# Nanobody recognition of BMERB domain containing 1

The target was BMERB domain containing 1: MPEEIELEMAKIQRLREVLVRRESELRFMMDDIQLCKDIMNLKKELQNLVAIPEKEKTTTQKKREDELIQKIHKLVQKRDFLVDDAEVERLREQEEDKEMAEFLRIKLKPLDKVTQPPASKVYLSLY

The starting nanobody, numbered sequentially along its chain, was: DVQLVESGGGLVQPGGSLRLSCAASESLFWIDIMAWYRQGPGEQRELVAVITALGRTRYADSVKGRFTISRDNAKNMVYLLMSNLRPEDTAVYYCNRRFFGPWGQGTQVTVSS

Computed backbone of the complex, before any changes:
Amino acid sequence: MPEEIELEMAKIQRLREVLVRRESELRFMMDDIQLCKDIMNLKKELQNLVAIPEKEKTTTQKKREDELIQKIHKLVQKRDFLVDDAEVERLREQEEDKEMAEFLRIKLKPLDKVTQPPASKVYLSLY
Amino acid sequence: DVQLVESGGGLVQPGGSLRLSCAASESLFWIDIMAWYRQGPGEQRELVAVITALGRTRYADSVKGRFTISRDNAKNMVYLLMSNLRPEDTAVYYCNRRFFGPWGQGTQVTVSS
């Protein structure tokens, strides 16, 4: 009875850990999506300006093209730093999950390797 | 929208090398964050390597020092150079943009004697 409660509490704590990771991941993805939208909006405007033949571009259009290139570059740099930090954490989490899975395999493997006695031997010991 | 085609897999002996390629069809590819993933038999897909738009790279611990991700933005290509291959590297390898699905068909890498 206390051992069953202890096991269920461990399962609940594991679930809490998974949910905390998911919340953190979703919060980061929402922030990254907004940054991507800003970059993509500037990208669309730049593509429209680049499509204009150079002979037909006004001075204002050429200046705006240069501004867009600089703005996009700065936003991409900002995103690189934000994403790099998140990727370090996600690779860490992936490694921790693999270590946990290997730990459980090793702990269960000795139990599996302690072979069941032959059925007849088990049967005799019970009766 | 964006199509990603993986290639370069095959059968190699342990200790061998392979270079995987990923071709993208989208212009302005250089702003994408690209990654290689793999999925072994009966396993979940795992992240192997990431390369950011500006060329920063990160690797799973299991492949550090043996695999190198790189990109050629002029050709819209991402590469994974795999060296000192081990049987446990046997998997289907996928290229994808980070935080984007769906997945392509991947390329099979088999490391066996």

All structures and outcomes described here were computed, and none was measured in an experiment.

## CDR2 and the neighbouring loops

In the first step, the binder bearing L54V was predicted to underperform the starting design, which served as the baseline. In CDR2, L54 had rested against target V76, Q77 and D80, with a backbone hydrogen bond to D80. The variant could not be placed reliably, perhaps because valine was too short to cover this stretch of helix.

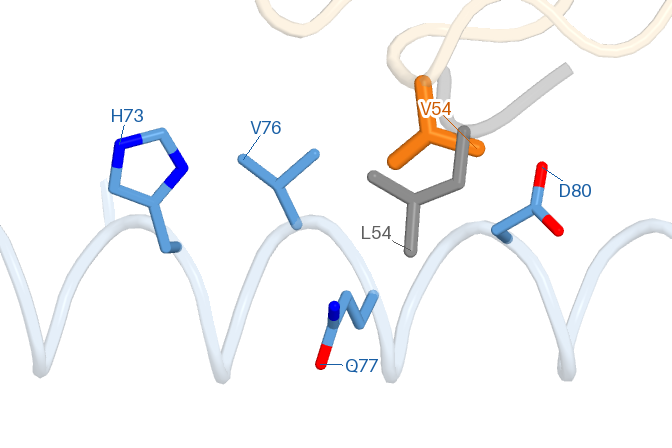
L54V beside target H73, V76, Q77 and D80, with the old side chain gray, the new one orange and target residues blue. The close-ups each come from a single predicted structure, whose polar contacts are dashed; the text goes by what most predictions agree on, which may be fewer bonds.

Upon Y59D, the modelled complex formed about as readily as before. Tyrosine and aspartate both merely grazed target L91, suggesting that this CDR2 position contributed little. The substitution was not kept.

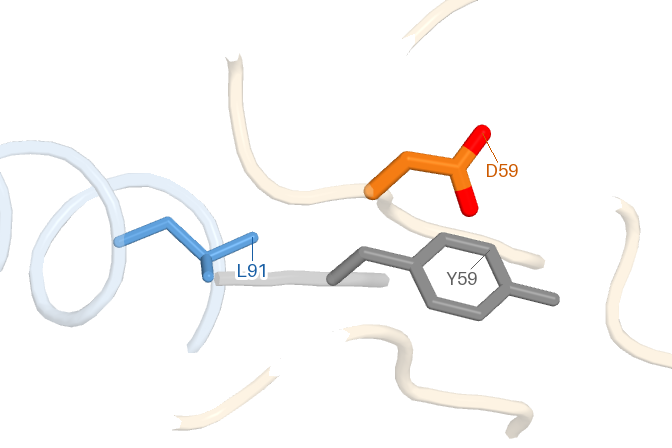
Y59D beside target L91.

The predicted effect of L54I was to weaken binding. Leucine's fit against target V76, Q77 and D80 gave way to an uncertain arrangement. Isoleucine matches leucine in size but, like valine, branches next to the backbone, so shape probably explained both results better than length alone.

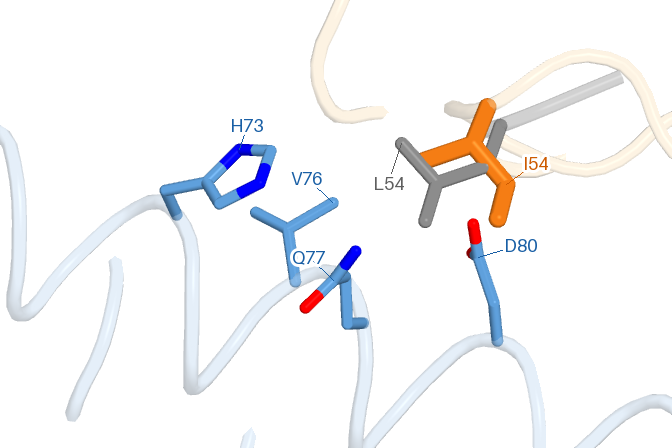
L54I beside target H73, V76, Q77 and D80.

With L28S, the binder likely ranked below the baseline. L28 in CDR1 had lain along target K43 and Q47, and no dependable complex emerged with serine. A small polar group presumably could not cover the hydrocarbon portions of those long side chains.

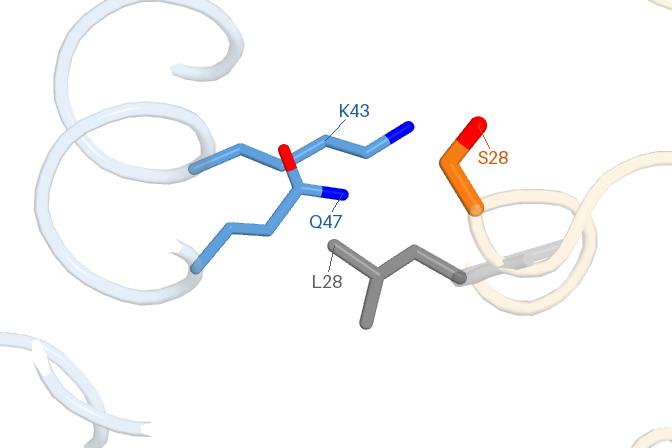
L28S, overlaid on the earlier design's pose, with target K43 and Q47.

In terms of predicted binding, F99G was neither a gain nor a loss. F99 in CDR3 had touched target F28, whereas glycine made no persistent contact. The phenyl ring appeared dispensable, although the baseline retained it.

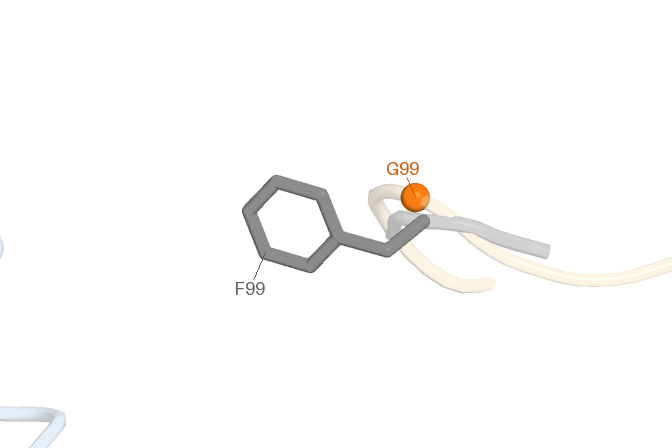
F99G, with the old binder overlaid on the new pose and no target residue near enough to draw.

Introducing R56V brought a decline in predicted binding. R56 in CDR2 had reached target F81 and D84, and the variant had no well-defined placement. Valine probably lacked both the reach and the positive charge suited to this acidic part of the target.

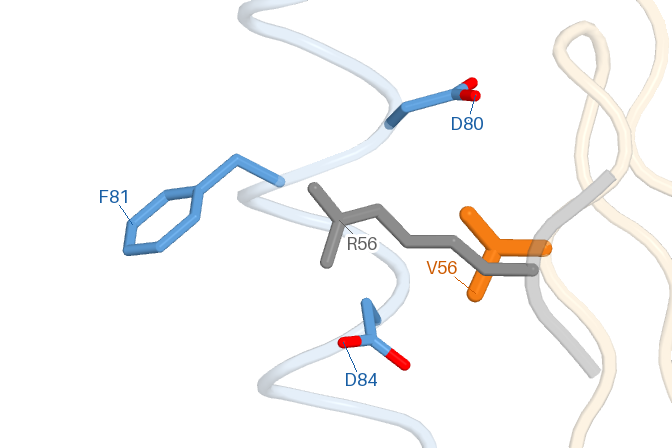
R56V beside target D80, F81 and D84.

## CDR3 and the acidic surface beneath CDR2

The binder bearing F99I underperformed the baseline in the predictions. The contact between F99 and target F28 was replaced by no trustworthy arrangement. Since glycine had been tolerated, losing the ring could not be the whole explanation, and the branched side chain may itself have fitted awkwardly.

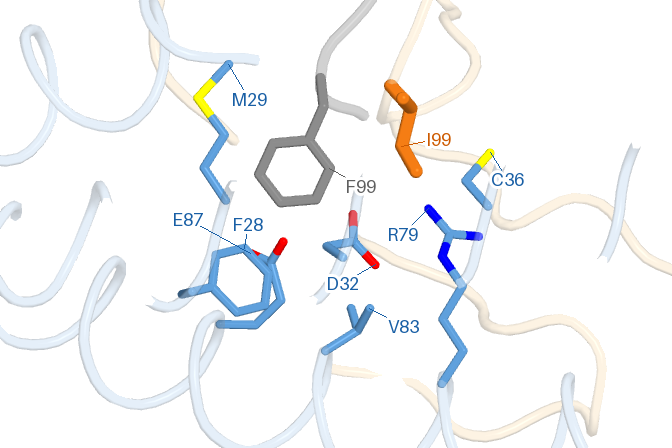
F99I among target F28, M29, D32, C36, R79, V83 and E87.

Upon F99Y, the complex was predicted to form more readily, and this design became the baseline. Tyrosine preserved the contact with target F28, added one with M29 and formed a hydrogen bond to E87. Elsewhere, binder R56 lost touch with target F81. A ring tipped with a hydroxyl seemed to suit a site where hydrophobic residues bordered a carboxylate.

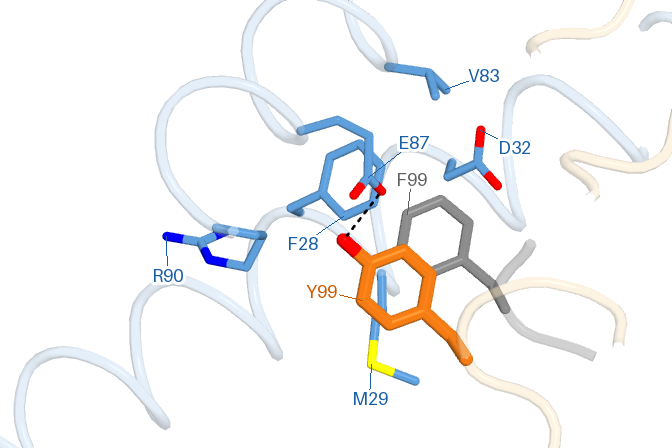
F99Y among target F28, M29, D32, V83, E87 and R90.

What A53R did to computed binding was weaken it greatly. The backbone of A53 in CDR2 had formed a hydrogen bond to target D80, and the arginine variant found no clear binding position. Despite the nearby negative charge, a backbone held so close to the helix probably left too little room for a long side chain.

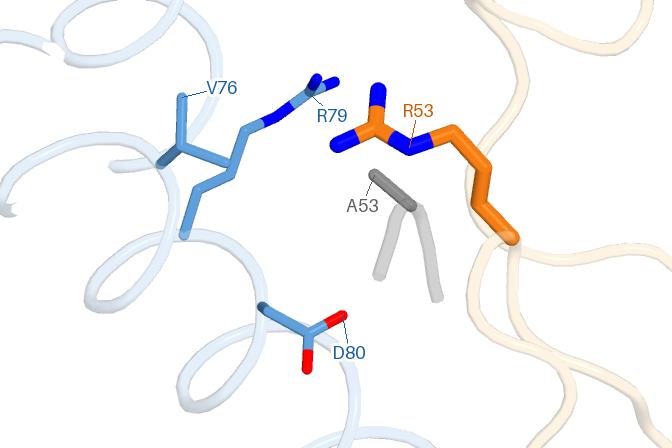
A53R beside target V76, R79 and D80.

With Y99R, the binder likely ranked far below the baseline. Y99 had joined target F28 and M29 to E87, and without it the complex was poorly defined. Arginine could in principle have paired with the glutamate, but was presumably a poor replacement for the ring against the hydrophobic residues, with target R90 also nearby.

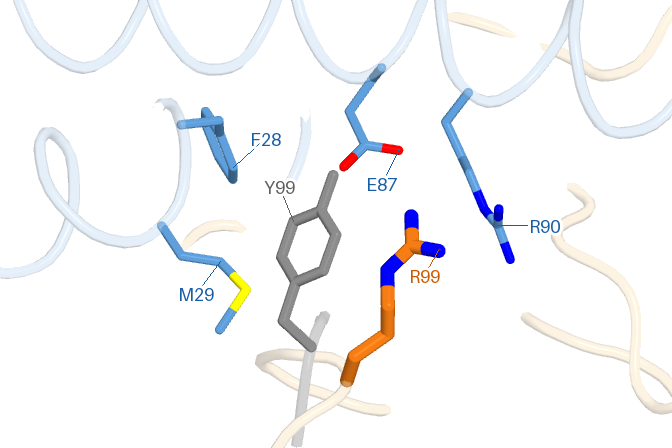
Y99R among target F28, M29, E87 and R90.

For predicted binding, Y99L was a large step backward. No reliable arrangement replaced tyrosine's contacts with target F28, M29 and E87. Together with the isoleucine result, this suggested that hydrophobicity was insufficient, and that a bulky side chain here fitted best as a flat ring.

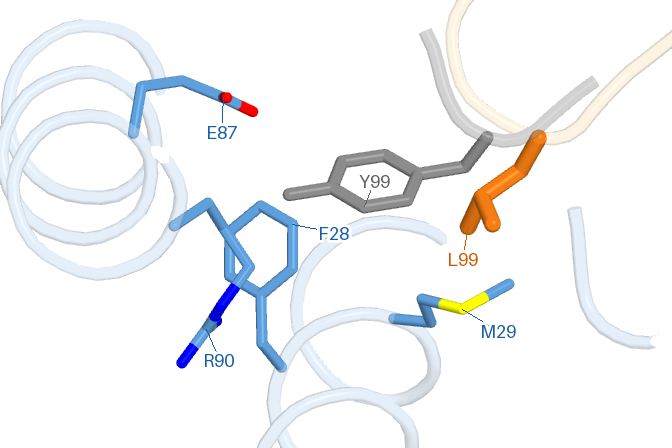
Y99L, overlaid on the earlier design's pose, with target F28, M29, E87 and R90.

Introducing R58E produced a steep decline in modelled binding. R58 in CDR2 had formed a salt bridge with target D84 and leaned on V88, while the variant's placement was uncertain. Reversing the charge probably turned attraction into repulsion from target D84 and E87.

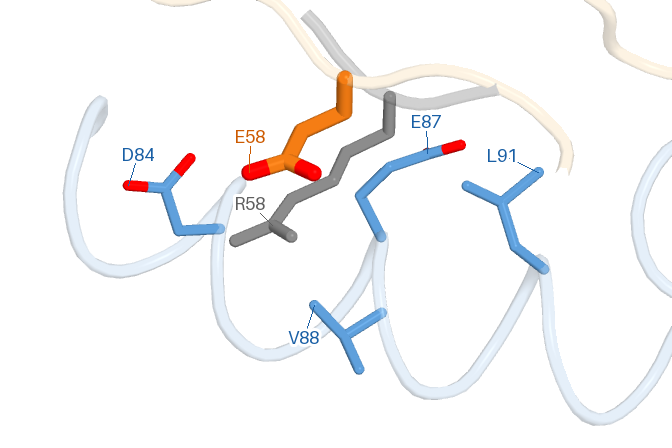
R58E beside target D84, E87, V88 and L91.

The binder bearing L54V, now alongside Y99, was again predicted to underperform the baseline. Leucine had still covered target V76, Q77 and D80, and valine again left the complex unresolved. The gain in CDR3 had apparently not relaxed the preference for leucine in CDR2.

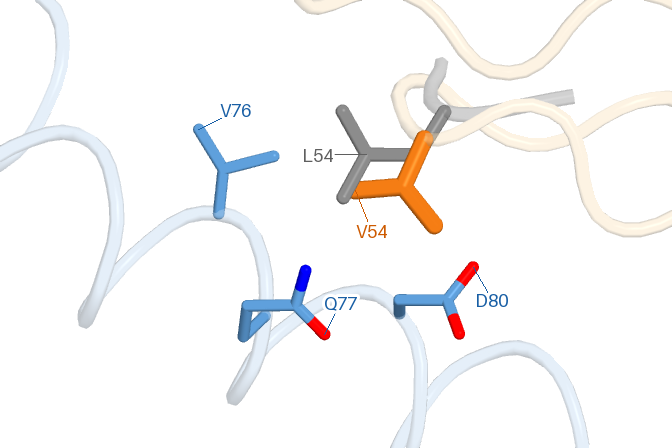
L54V beside target V76, Q77 and D80.

## The helical face around target V83, D84 and E87

Upon I33V, the modelled complex formed far more readily, and the substitution joined F99Y in the baseline. I33 in CDR1 had contacted target R79 and V83, whereas valine touched only V83. Binder R56 regained target F81, and binder Y99 lost its hydrogen bond to target E87, so that bond was evidently not essential.

These contacts did not by themselves explain so large a gain. One possibility was that shortening the side chain by a carbon relieved crowding and let the surrounding loops settle better.

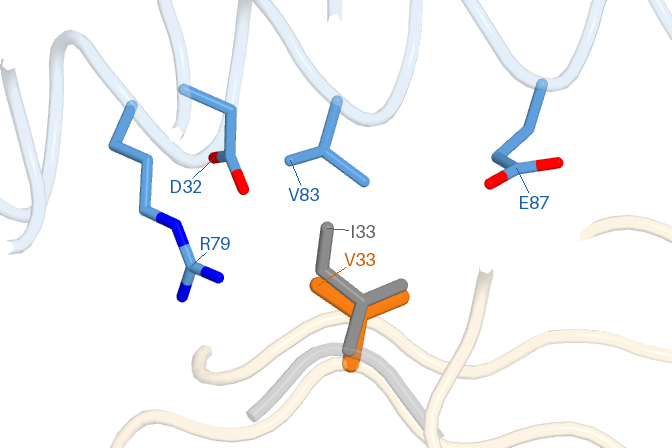
I33V among target D32, R79, V83 and E87.

The effect of R98K was to weaken predicted binding sharply. R98 in CDR3 had lain against target E87 and formed a salt bridge with it. Lysine instead paired with target D32, touched Y127 and approached the like charge of R79, and the binder shifted on the target.

CDR1 rearranged as well. Binder E26 and L28 gained contacts with target K43, and the backbone of binder S27 bonded to target Q47. Meanwhile, binder L28 and I31 left target M40, and binder W30 left target K43. Positive charge alone therefore seemed insufficient at position 98, where arginine's reach and broad guanidinium group may have held the orientation.

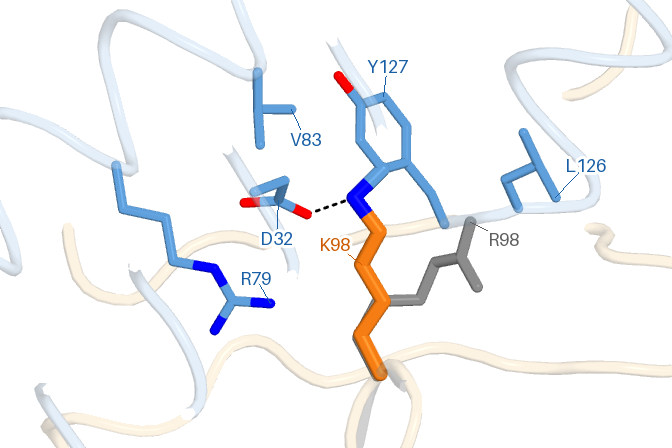
R98K, with the old binder overlaid on the new pose, among target D32, R79, V83, L126 and Y127.

With R58D, the binder was expected to rank far below the baseline. Arginine's salt bridge to target D84 and contact with V88 gave way to an ill-defined complex. As with glutamate, placing an acid opposite an acid was the likely cause.

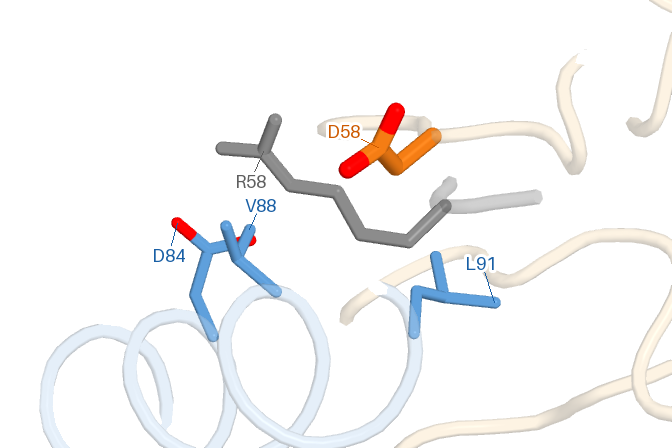
R58D beside target D84, V88 and L91.

In terms of computed binding, R58T was also a large setback. Threonine formed a hydrogen bond to target D84 and touched E87, V88 and L91, but the salt bridge was gone, and binder D61 lost its packing against target E95. Because even a neutral residue with plausible contacts fared badly, the results at position 58 pointed to a need for the ion pair itself.

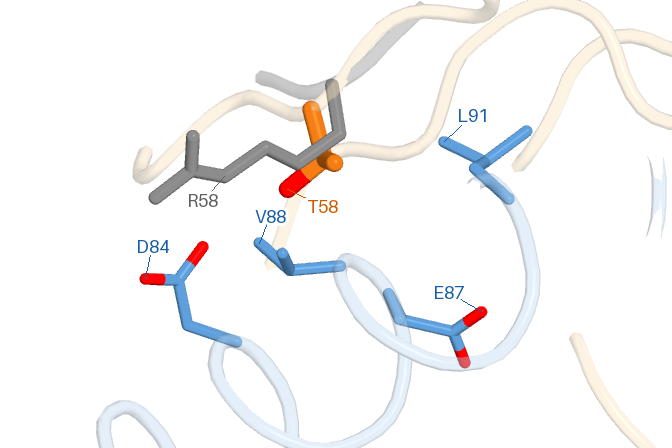
R58T beside target D84, E87, V88 and L91.

## CDR1 against target C36, I39 and M40

Introducing I31L gave an improvement in predicted binding, and it was carried into the baseline. I31, which had touched target V76 in the starting design, by now lay against C36, I39 and M40, with a backbone hydrogen bond to R79. Leucine kept all of these except the contact with M40.

Binder L28 also left target M40, but binder F29 moved onto it, and binder W30 gained target V76. Moving the branch point outward may have helped by letting the neighbouring aromatic residues sit better on this hydrophobic patch.

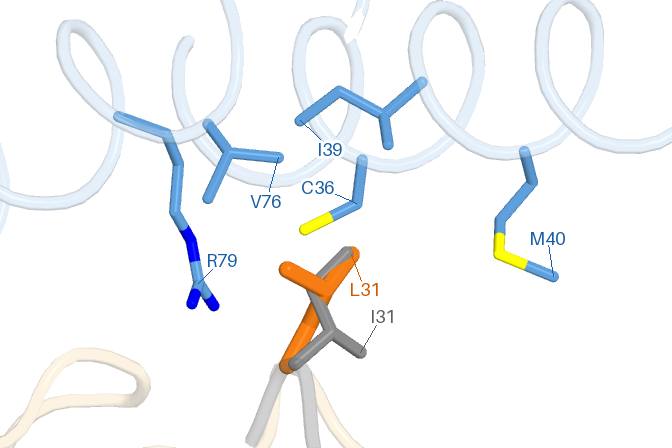
I31L among target C36, I39, M40, V76 and R79.

The binder bearing L31Y was predicted to underperform the baseline by a wide margin. Tyrosine kept the backbone hydrogen bond to target R79 but exchanged C36 and I39 for M40. Binder F29 and W30 both lost target M40, and binder Y99 lost target M29. The ring was probably too large for leucine's site and displaced its neighbours, and the baseline retained L31.

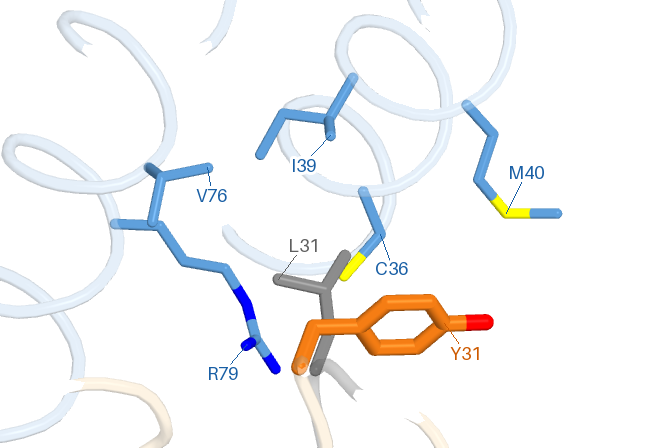
L31Y among target C36, I39, M40, V76 and R79.

## The interface as a whole

The best design combined I31L, I33V and F99Y, and its predicted binding was far better than that of the starting nanobody. Its sequence was: DVQLVESGGGLVQPGGSLRLSCAASESLFWLDVMAWYRQGPGEQRELVAVITALGRTRYADSVKGRFTISRDNAKNMVYLLMSNLRPEDTAVYYCNRRYFGPWGQGTQVTVSS

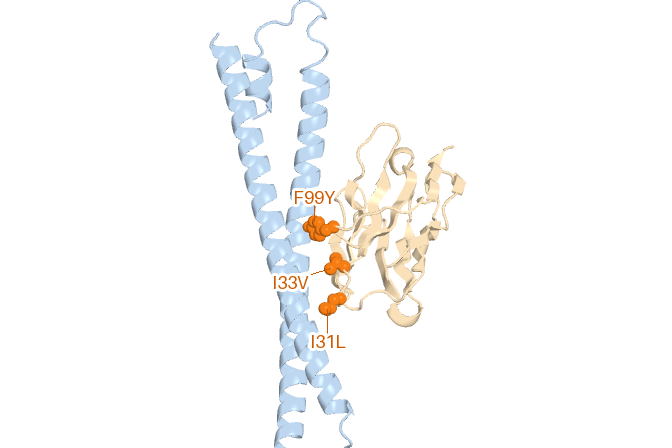
The whole final complex, with the target pale blue, the binder pale orange and the side chains that differ from the start as orange spheres.

The predictions favored a binder that met the target's acidic helical face with arginines. In the final complex, binder R56 paired with target D80, R58 with target D84, and R98 with target E87. Target D80 also took hydrogen bonds from binder T52 and the backbones of A53 and L54, where a small residue at 53 and leucine at 54 were preferred. Framework residues E46 and L47 extended the interface to target K98, L91 and Q94, although neither was varied.

On the hydrophobic surfaces, the predictions favored particular shapes over added bulk. The binder did best with leucine at 31 against target C36 and I39, leaving target M40 to binder F29 and W30. It also did best with valine at 33 against target V83, and with tyrosine at 99 against target E25, F28 and M29.

The changes to avoid, by the same predictions, were acids or threonine at binder position 58, lysine at 98, valine at 56, bulky residues such as arginine at 53 or tyrosine at 31, and branching next to the backbone at 54. Branched aliphatic residues and arginine were disfavored at 99, as was serine at 28 in the starting design. On this target, even exchanges as modest as isoleucine to valine or arginine to lysine moved predicted binding a long way.